The starting design was an antibody Fv modelled against the helices of a Rhodococcus protein containing a three-helix bundle dimerization domain.

Target: MGKKKDDADSKEAAALSDIAAAIKNDFPHLTDDDVAAMIARAREDFYNRPIRDFIPLFVERRIRAQLTNQKE

Starting Fv: VH: EVQLVESGAEVKKPGSSVKVSCKASGYTFKSYMIHWVRQAPGQGLEWMGGIYLRLSKTYYAQKFQGRVTITADESTSTAYMELSSLRSEDTAVYYCARSPLPYHFAMDVWGQGTTVTVSS VL: QSALTQPASVSGSLGQSVTISCTGTSSDFGEENALSWYQQHPGKAPNLMIYESNRGSGVSNRFSGSKSGNTASLTISGLQAEDEADYYCSSDFGGGNPVFGGGTKLTVL

Folding the sequences together gives this model.
Amino acid sequence: MGKKKDDADSKEAAALSDIAAAIKNDFPHLTDDDVAAMIARAREDFYNRPIRDFIPLFVERRIRAQLTNQKE
Amino acid sequence: EVQLVESGAEVKKPGSSVKVSCKASGYTFKSYMIHWVRQAPGQGLEWMGGIYLRLSKTYYAQKFQGRVTITADESTSTAYMELSSLRSEDTAVYYCARSPLPYHFAMDVWGQGTTVTVSS
Amino acid sequence: QSALTQPASVSGSLGQSVTISCTGTSSDFGEENALSWYQQHPGKAPNLMIYESNRGSGVSNRFSGSKSGNTASLTISGLQAEDEADYYCSSDFGGGNPVFGGGTKLTVL
Repeated sequence: MGKKKDDADSKEAAALSDIAAAIKNDFPHLTDDDVAAMIARAREDFYNRPIRDFIPLFVERRIRAQLTNQKE
Repeated sequence: EVQLVESGAEVKKPGSSVKVSCKASGYTFKSYMIHWVRQAPGQGLEWMGGIYLRLSKTYYAQKFQGRVTITADESTSTAYMELSSLRSEDTAVYYCARSPLPYHFAMDVWGQGTTVTVSS
Repeated sequence: QSALTQPASVSGSLGQSVTISCTGTSSDFGEENALSWYQQHPGKAPNLMIYESNRGSGVSNRFSGSKSGNTASLTISGLQAEDEADYYCSSDFGGGNPVFGGGTKLTVL
């Protein structure tokens, strides 16, 4: 029970770390702290979701939409 | 020109496995997610799973968890879907489709479909 | 798993407009869920028509999508013979994974 929850949290965290790297590569003006803050904020909007396998994809979509909409 | 070309039709016996390939061309393979969607005769579309190539992460519909394996070979720009323990209800057309990042489920280009027939 | 409900068939006359509905639960229509529409002609692969409010590449502006509450709508104006096809809605988070509606056959009279 606890081990499975910790493993799922580790998988989510690892996927978000990979997404952070991809975002930094595509938006090189952002600092590590900028991207970490964006991920943390986007992740909070999904804290109540019981099925979390797709949360990293939704976080990535939200952040990239925000970054392209900020162009103006 | 952007294309997804799938492997040829298959006739299989119950209890066996099938592996369908999906070769991509005309775009940067790693910049897209590849999905597998099937359609039984006279029925609707059913998402089976997908692979996020940039991160080498796979996602499966819960119905198929444990029976489906999705892989990719970046050197040949080819994705694969293997479905095991085949039953007659697995008779369907199997499509691959891509989606652009970050719109992970906007399936904008589809393969031609692979007919898999499961019969004794 | 959630299911998206579509009418089995709709029809319209050449040059007129039709609307195809897609109804789900609040979990299918959450703020973060993207709704999309696919067209499928007989014997062919599906084709992306609408993703949220955006048309797919090369898709005519006769096609538009909207949503309100737990219902998404595909509107096709200026019906042409080539619009006769099956249409599927999709939600990218229908209770855990992407789901499709049951499909609607459009007949052009």

Numbering is sequential along each chain, with no antibody scheme applied. Heavy-chain Trp47, Tyr59 and Phe105 and light-chain Asn97 gathered around target Phe54, while heavy-chain Tyr52 and His104 lay against target Leu57 and hydrogen-bonded to target Glu60. Heavy-chain Arg54 and Leu55 reached the target helix bearing Asp18, Ile19, Ala22 and Asp26. Light-chain Asp92 and Glu32 formed salt bridges with target Arg61 and Arg62, respectively. All structures and binding changes here were computed rather than measured, reflecting how a structure predictor judged each variant's interface.

The first design put aspartate in place of light-chain Glu32, and it ranked level with the start. The shorter CDR-L1 acid kept the contact with target Phe46, the backbone hydrogen bond to target Arg61 and the salt bridge to target Arg62. An added bridge to target Arg49 brought no evident benefit, so the start remained the incumbent, the best design so far.

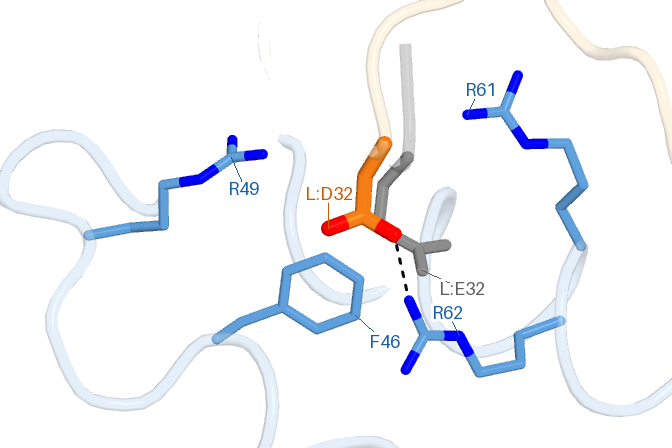
Aspartate (orange) in place of light-chain Glu32 (gray), with target Phe46, Arg49, Arg61 and Arg62 (blue). In every panel, a dashed line is a polar contact in that particular model; some don't hold up in repeat predictions, and the text doesn't count them.

Proline in place of light-chain Asp92, in CDR-L3, was predicted to improve binding. The position traded its salt bridge with target Arg61 for packing against target Phe58, which heavy-chain Phe105 now also reached. Target Arg61 lost its hydrogen bonds to light-chain Glu32 and Tyr51 but gained a salt bridge with light-chain Glu52 and contact with heavy-chain Tyr103. Better nonpolar cover for the target's ring, with the arginine still paired, plausibly explained the gain. This design became the incumbent.

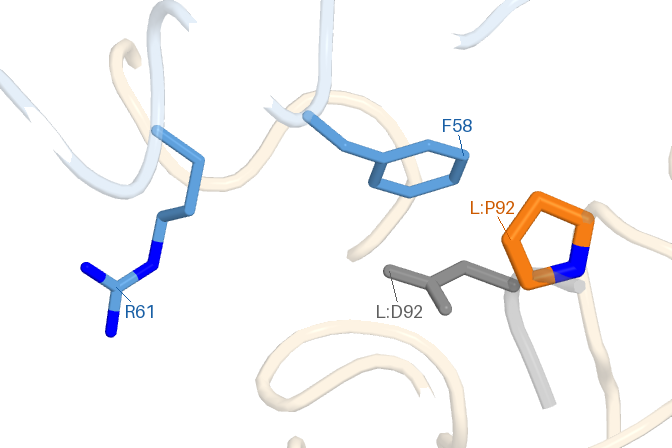
Proline in place of light-chain Asp92, with target Phe58 and Arg61.

With glutamate in place of heavy-chain Tyr103, the next design ranked far lower. The CDR-H3 tyrosine had rested against target Arg61. An acid might seem a natural partner for arginine, but the variant could not be placed on the target with confidence, suggesting that the broad aromatic face supplied something a charge could not.

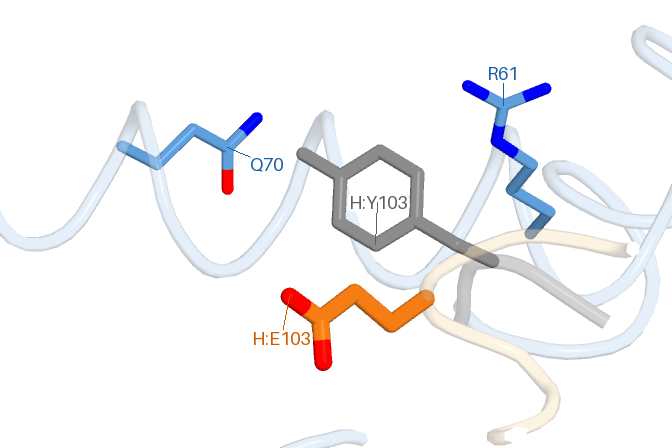
Glutamate in place of heavy-chain Tyr103, with target Arg61 and Gln70.

One position earlier, glutamate in place of heavy-chain Pro102 was predicted to be harmful. Proline had fitted against target Arg61 and Arg64, whereas glutamate only grazed target Arg64 and Thr68. Heavy-chain Tyr103 also lost target Arg61, and heavy-chain His104 exchanged its hydrogen bond to target Glu60 for one to the backbone of target Leu57. The rigid proline may have been holding its neighbours in position.

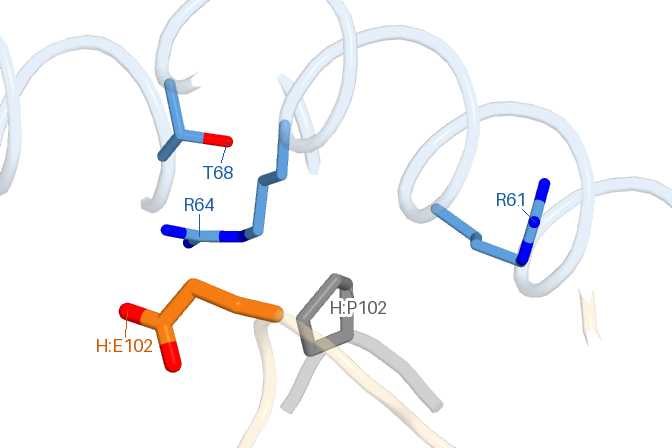
Glutamate in place of heavy-chain Pro102, with target Arg61, Arg64 and Thr68.

Asparagine in place of heavy-chain Pro102, combined with alanine in place of light-chain Gly30, ranked lower than the incumbent. The glycine had only brushed target Arg49, and the variant gave no reliable pose to inspect. Losing the proline's constraint was a reasonable suspect, though the two mutations could not be separated.

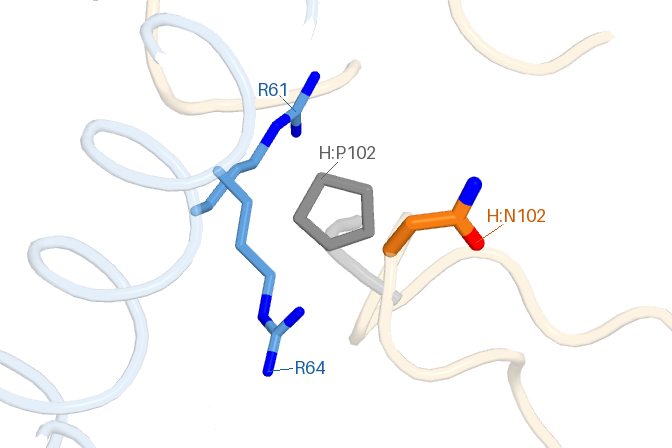
Asparagine in place of heavy-chain Pro102, with target Arg61 and Arg64.

Valine in place of heavy-chain His104 was predicted to impair binding severely. Histidine had both packed against target Leu57 and hydrogen-bonded to target Glu60. Valine's short, branched side chain cannot make that bond, a likely cost, although the modelled complex was too uncertain to show what remained.

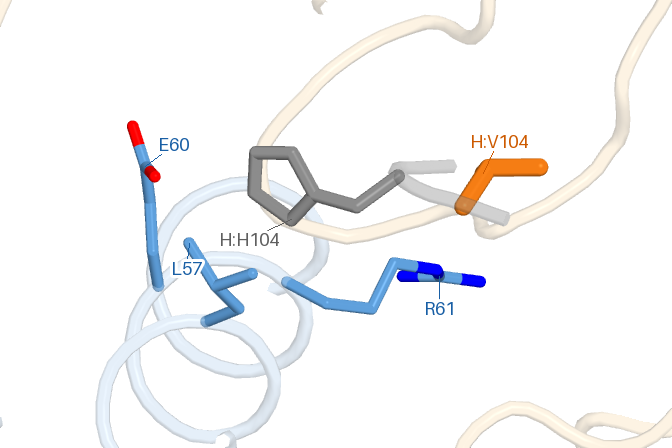
Valine in place of heavy-chain His104, superimposed on the earlier design's pose, with target Leu57, Glu60 and Arg61.

A design with serine in place of heavy-chain Tyr103 and tryptophan in place of light-chain Glu31 ranked much lower. It removed the ring beside target Arg61 and put bulk where an acid had skirted target Phe46, Arg49 and Arg62. No trustworthy arrangement emerged. Either mutation could have been responsible, though the result agreed with the earlier loss of that tyrosine.

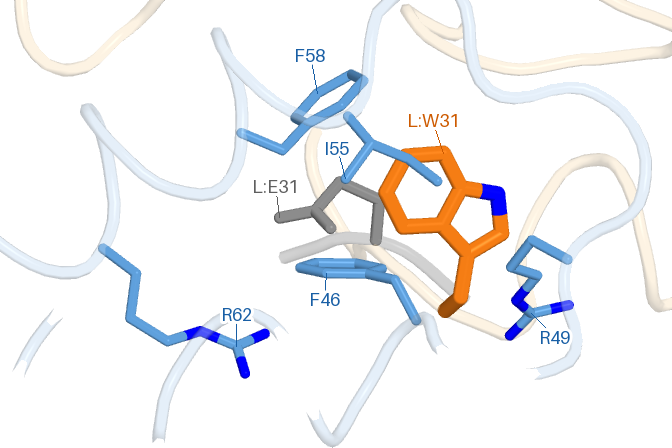
Tryptophan in place of light-chain Glu31, with target Phe46, Arg49, Ile55, Phe58 and Arg62.

Lysine in place of light-chain Gly95 was predicted to be harmless. Both residues made only glancing contact with target Ile51, so this CDR-L3 position apparently had room for a long side chain but little for it to grip. The incumbent stayed.

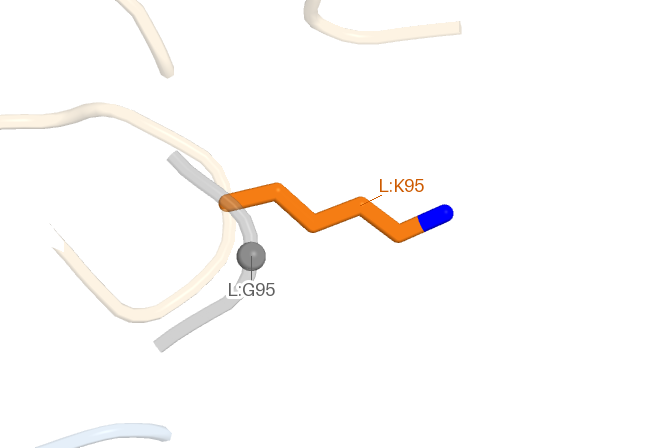
Lysine in place of light-chain Gly95, with no target residue near enough to draw.

Arginine in place of heavy-chain Ser31, together with aspartate in place of light-chain Glu32, ranked higher, and both were carried forward. The contacts did not explain why: neither serine nor arginine in CDR-H1 touched the target steadily, and either acid bridged to target Arg62. The aspartate's earlier neutral showing hinted at a role for the new arginine, but that comparison predated light-chain Pro92.

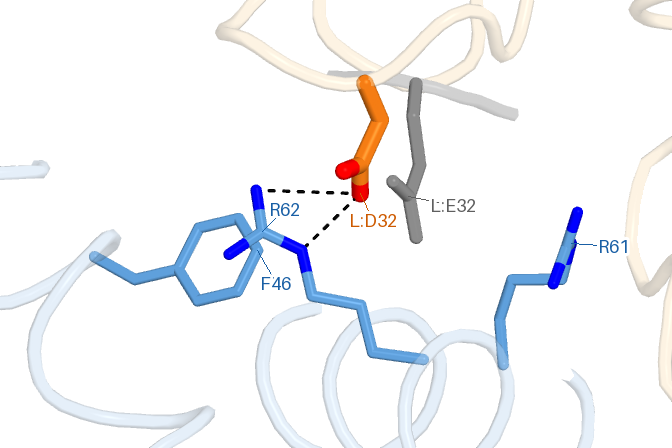
Aspartate in place of light-chain Glu32, with target Phe46, Arg61 and Arg62.

Leucine in place of heavy-chain Phe105 was predicted to be very damaging. The CDR-H3 phenylalanine had spanned target Phe54, Leu57 and Phe58, and with leucine the Fv found no convincing placement. Hydrophobicity alone seemed insufficient, and this patch probably needed the ring's reach and flat surface.

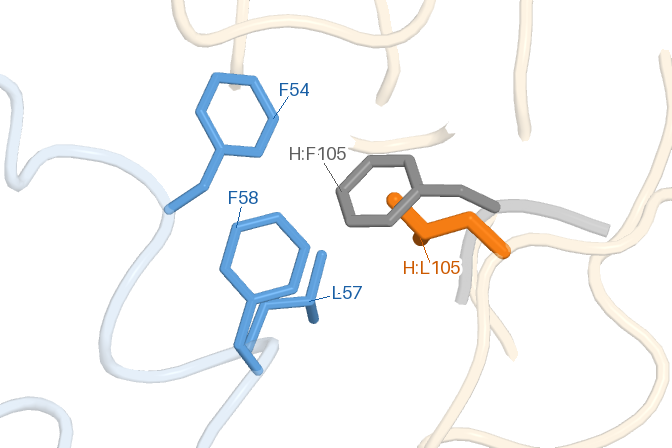
Leucine in place of heavy-chain Phe105, with target Phe54, Leu57 and Phe58.

Serine in place of light-chain Gly95 left the ranking essentially unchanged and was not kept. The faint contact with target Ile51 disappeared, suggesting that it had contributed little.

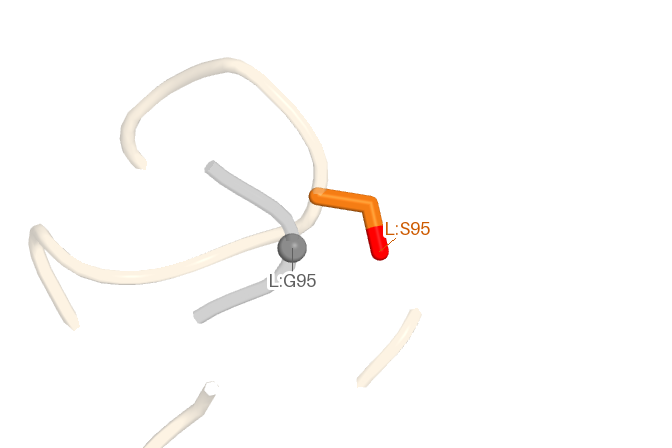
Serine in place of light-chain Gly95, with no target residue close enough to show.

Glutamine in place of light-chain Asn97 was predicted to be tolerated, without displacing the incumbent. Both amides lay against target Phe54, so the extra methylene seemed neither to crowd the ring nor to cover it more usefully.

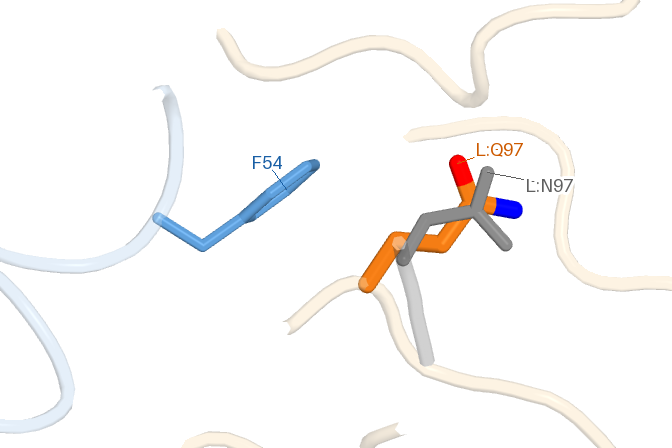
Glutamine in place of light-chain Asn97, with target Phe54.

The design carrying glutamine in place of heavy-chain Pro102 ranked far lower. Glutamine kept contact with target Arg64 and added a hydrogen bond to target Thr68, but gave up target Arg61, while heavy-chain Phe105 lost target Leu57 and Phe58. As with glutamate, the disturbance spread along CDR-H3, supporting a structural role for the proline that a new hydrogen bond could not replace.

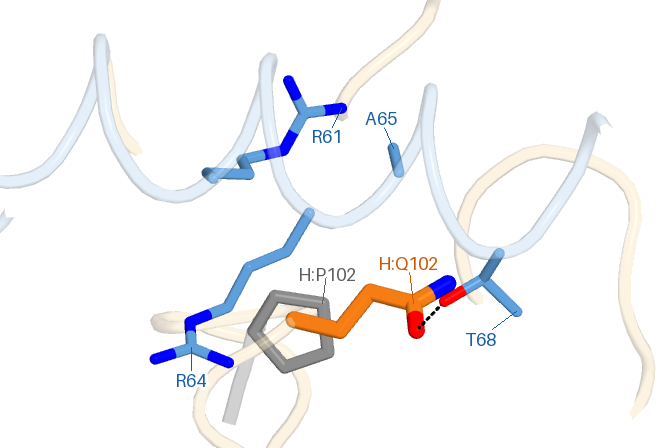
Glutamine in place of heavy-chain Pro102, with target Arg61, Arg64, Ala65 and Thr68.

Lysine in place of heavy-chain Arg54, paired with aspartate in place of light-chain Glu31, was predicted to impair binding. In CDR-H2, lysine preserved the salt bridge to target Asp26 and stayed near the like-charged target Arg64, but lost the packing against target Ala22. The shortened light-chain acid no longer approached target Asp45 and had no steady partner. New contacts from heavy-chain Lys57 to target Ala15 and Asp18 did not compensate. Conserving charge was not enough, though neither mutation could be blamed alone.

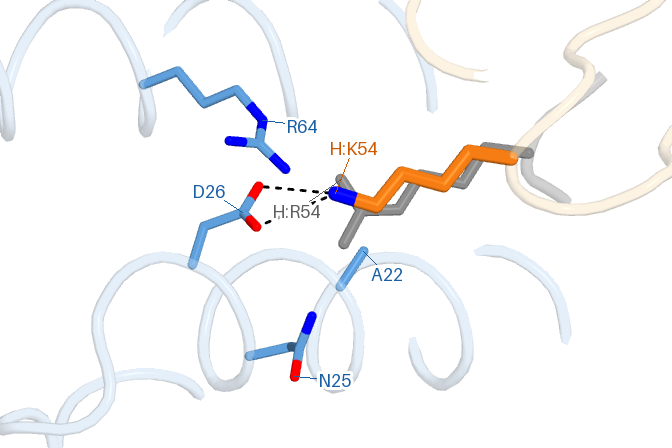
Lysine in place of heavy-chain Arg54, with target Ala22, Asn25, Asp26 and Arg64.

Histidine in place of heavy-chain Tyr52, with methionine in place of light-chain Gly95, ranked lower. Histidine retained contact with target Leu57 and the hydrogen bond to target Glu60, but no longer packed against that glutamate. Methionine merely skimmed target Ile51. Since other mutations of the glycine had been tolerated, the smaller ring was the likelier cause, though it was not tested alone.

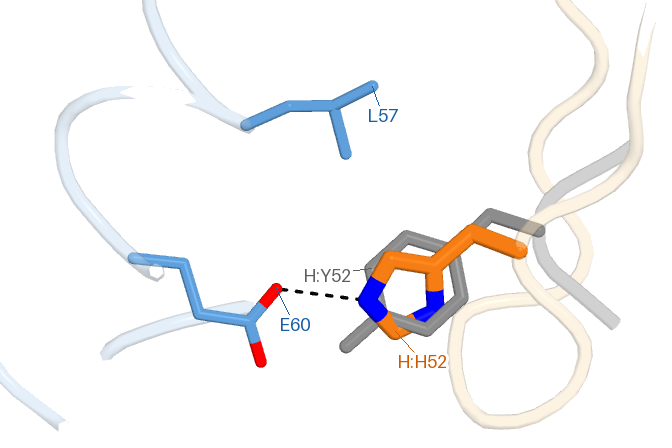
Histidine in place of heavy-chain Tyr52, with target Leu57 and Glu60.

Isoleucine in place of light-chain Pro98 was predicted to be advantageous, and this design became the incumbent. Both residues met target Phe54, but the surroundings shifted. Heavy-chain Arg31 gained a salt bridge to target Asp26 while nearing the like-charged target Arg64, and light-chain Glu31 bridged to target Arg49. Heavy-chain Trp47 and light-chain Asn97 left target Phe54, and light-chain Phe93 left target Phe58. A freer CDR-L3 backbone with a larger hydrophobic side chain may have let the Fv settle differently.

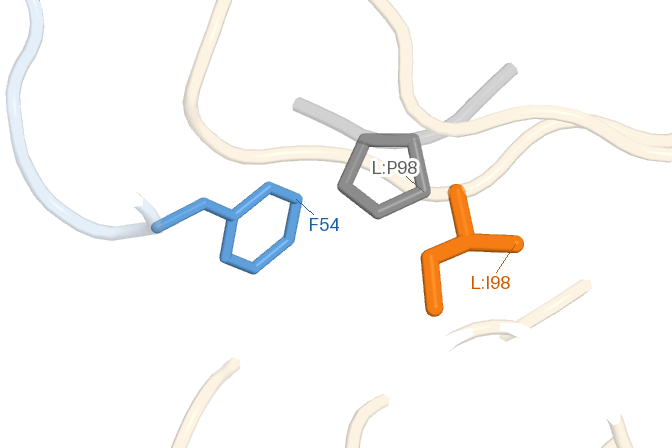
Isoleucine in place of light-chain Pro98, with target Phe54.

Alanine in place of heavy-chain Tyr59 ranked far lower than that incumbent. The CDR-H2 tyrosine had covered target Phe54 and Leu57, whereas alanine scarcely reached the former. A backbone-to-backbone hydrogen bond between light-chain Gly95 and target Phe54 vanished too. Removing the ring probably opened one wall of the pocket around that phenylalanine.

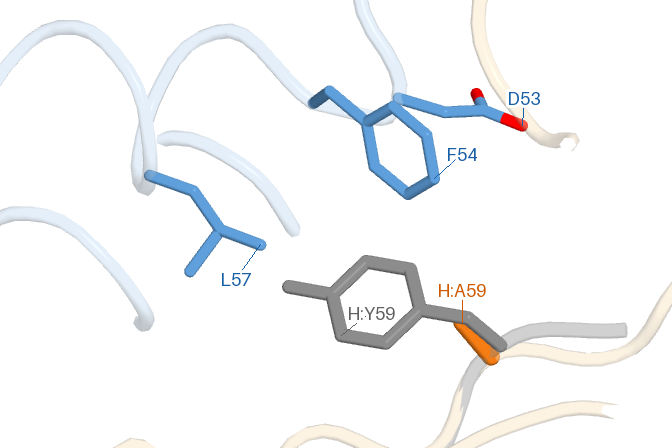
Alanine in place of heavy-chain Tyr59, with target Asp53, Phe54 and Leu57.

The best design overall carried arginine in place of heavy-chain Ser31, plus aspartate in place of light-chain Glu32, proline in place of light-chain Asp92 and isoleucine in place of light-chain Pro98. It ranked far higher than the start, with a confidently predicted interface.

Final Fv: VH: EVQLVESGAEVKKPGSSVKVSCKASGYTFKRYMIHWVRQAPGQGLEWMGGIYLRLSKTYYAQKFQGRVTITADESTSTAYMELSSLRSEDTAVYYCARSPLPYHFAMDVWGQGTTVTVSS VL: QSALTQPASVSGSLGQSVTISCTGTSSDFGEDNALSWYQQHPGKAPNLMIYESNRGSGVSNRFSGSKSGNTASLTISGLQAEDEADYYCSSPFGGGNIVFGGGTKLTVL

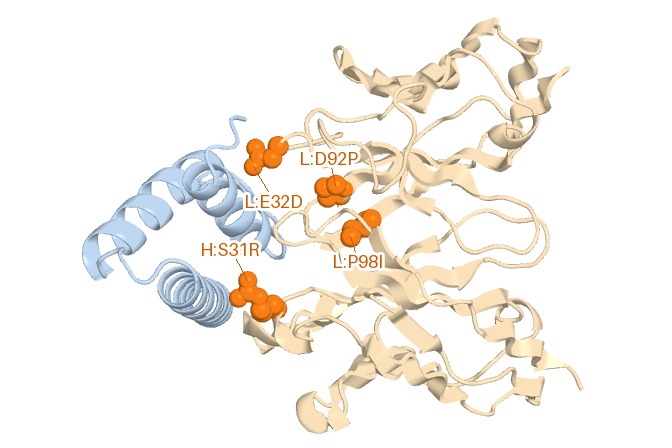
The whole final complex, with the target pale blue, the binder pale orange and the side chains that differ from the start as orange spheres.

For this target, the predictions favored close nonpolar cover of its Phe54, Leu57 and Phe58, supplied by aromatic rings at heavy-chain 59 and 105, proline at light-chain 92 and isoleucine at light-chain 98. Beside that patch, they favored rings able to pack against target Leu57 while hydrogen-bonding to target Glu60, as heavy-chain Tyr52 and His104 did. Heavy-chain Pro102 was best left against target Arg61 and Arg64, and heavy-chain Tyr103 was worth keeping, although it was not among the final design's main contacts.

Around the rim, the preferred design matched charges: light-chain Glu31, Asp32 and Glu52 faced target Arg49, Arg62 and Arg61, respectively, and heavy-chain Arg31 faced target Asp26. Light-chain 95 and 97 accepted single mutations without benefit, at least before light-chain Ile98 arrived. The predictions argued against shrinking the central aromatic side chains, and against trading CDR-H3's proline or rings for the prospect of another salt bridge or hydrogen bond.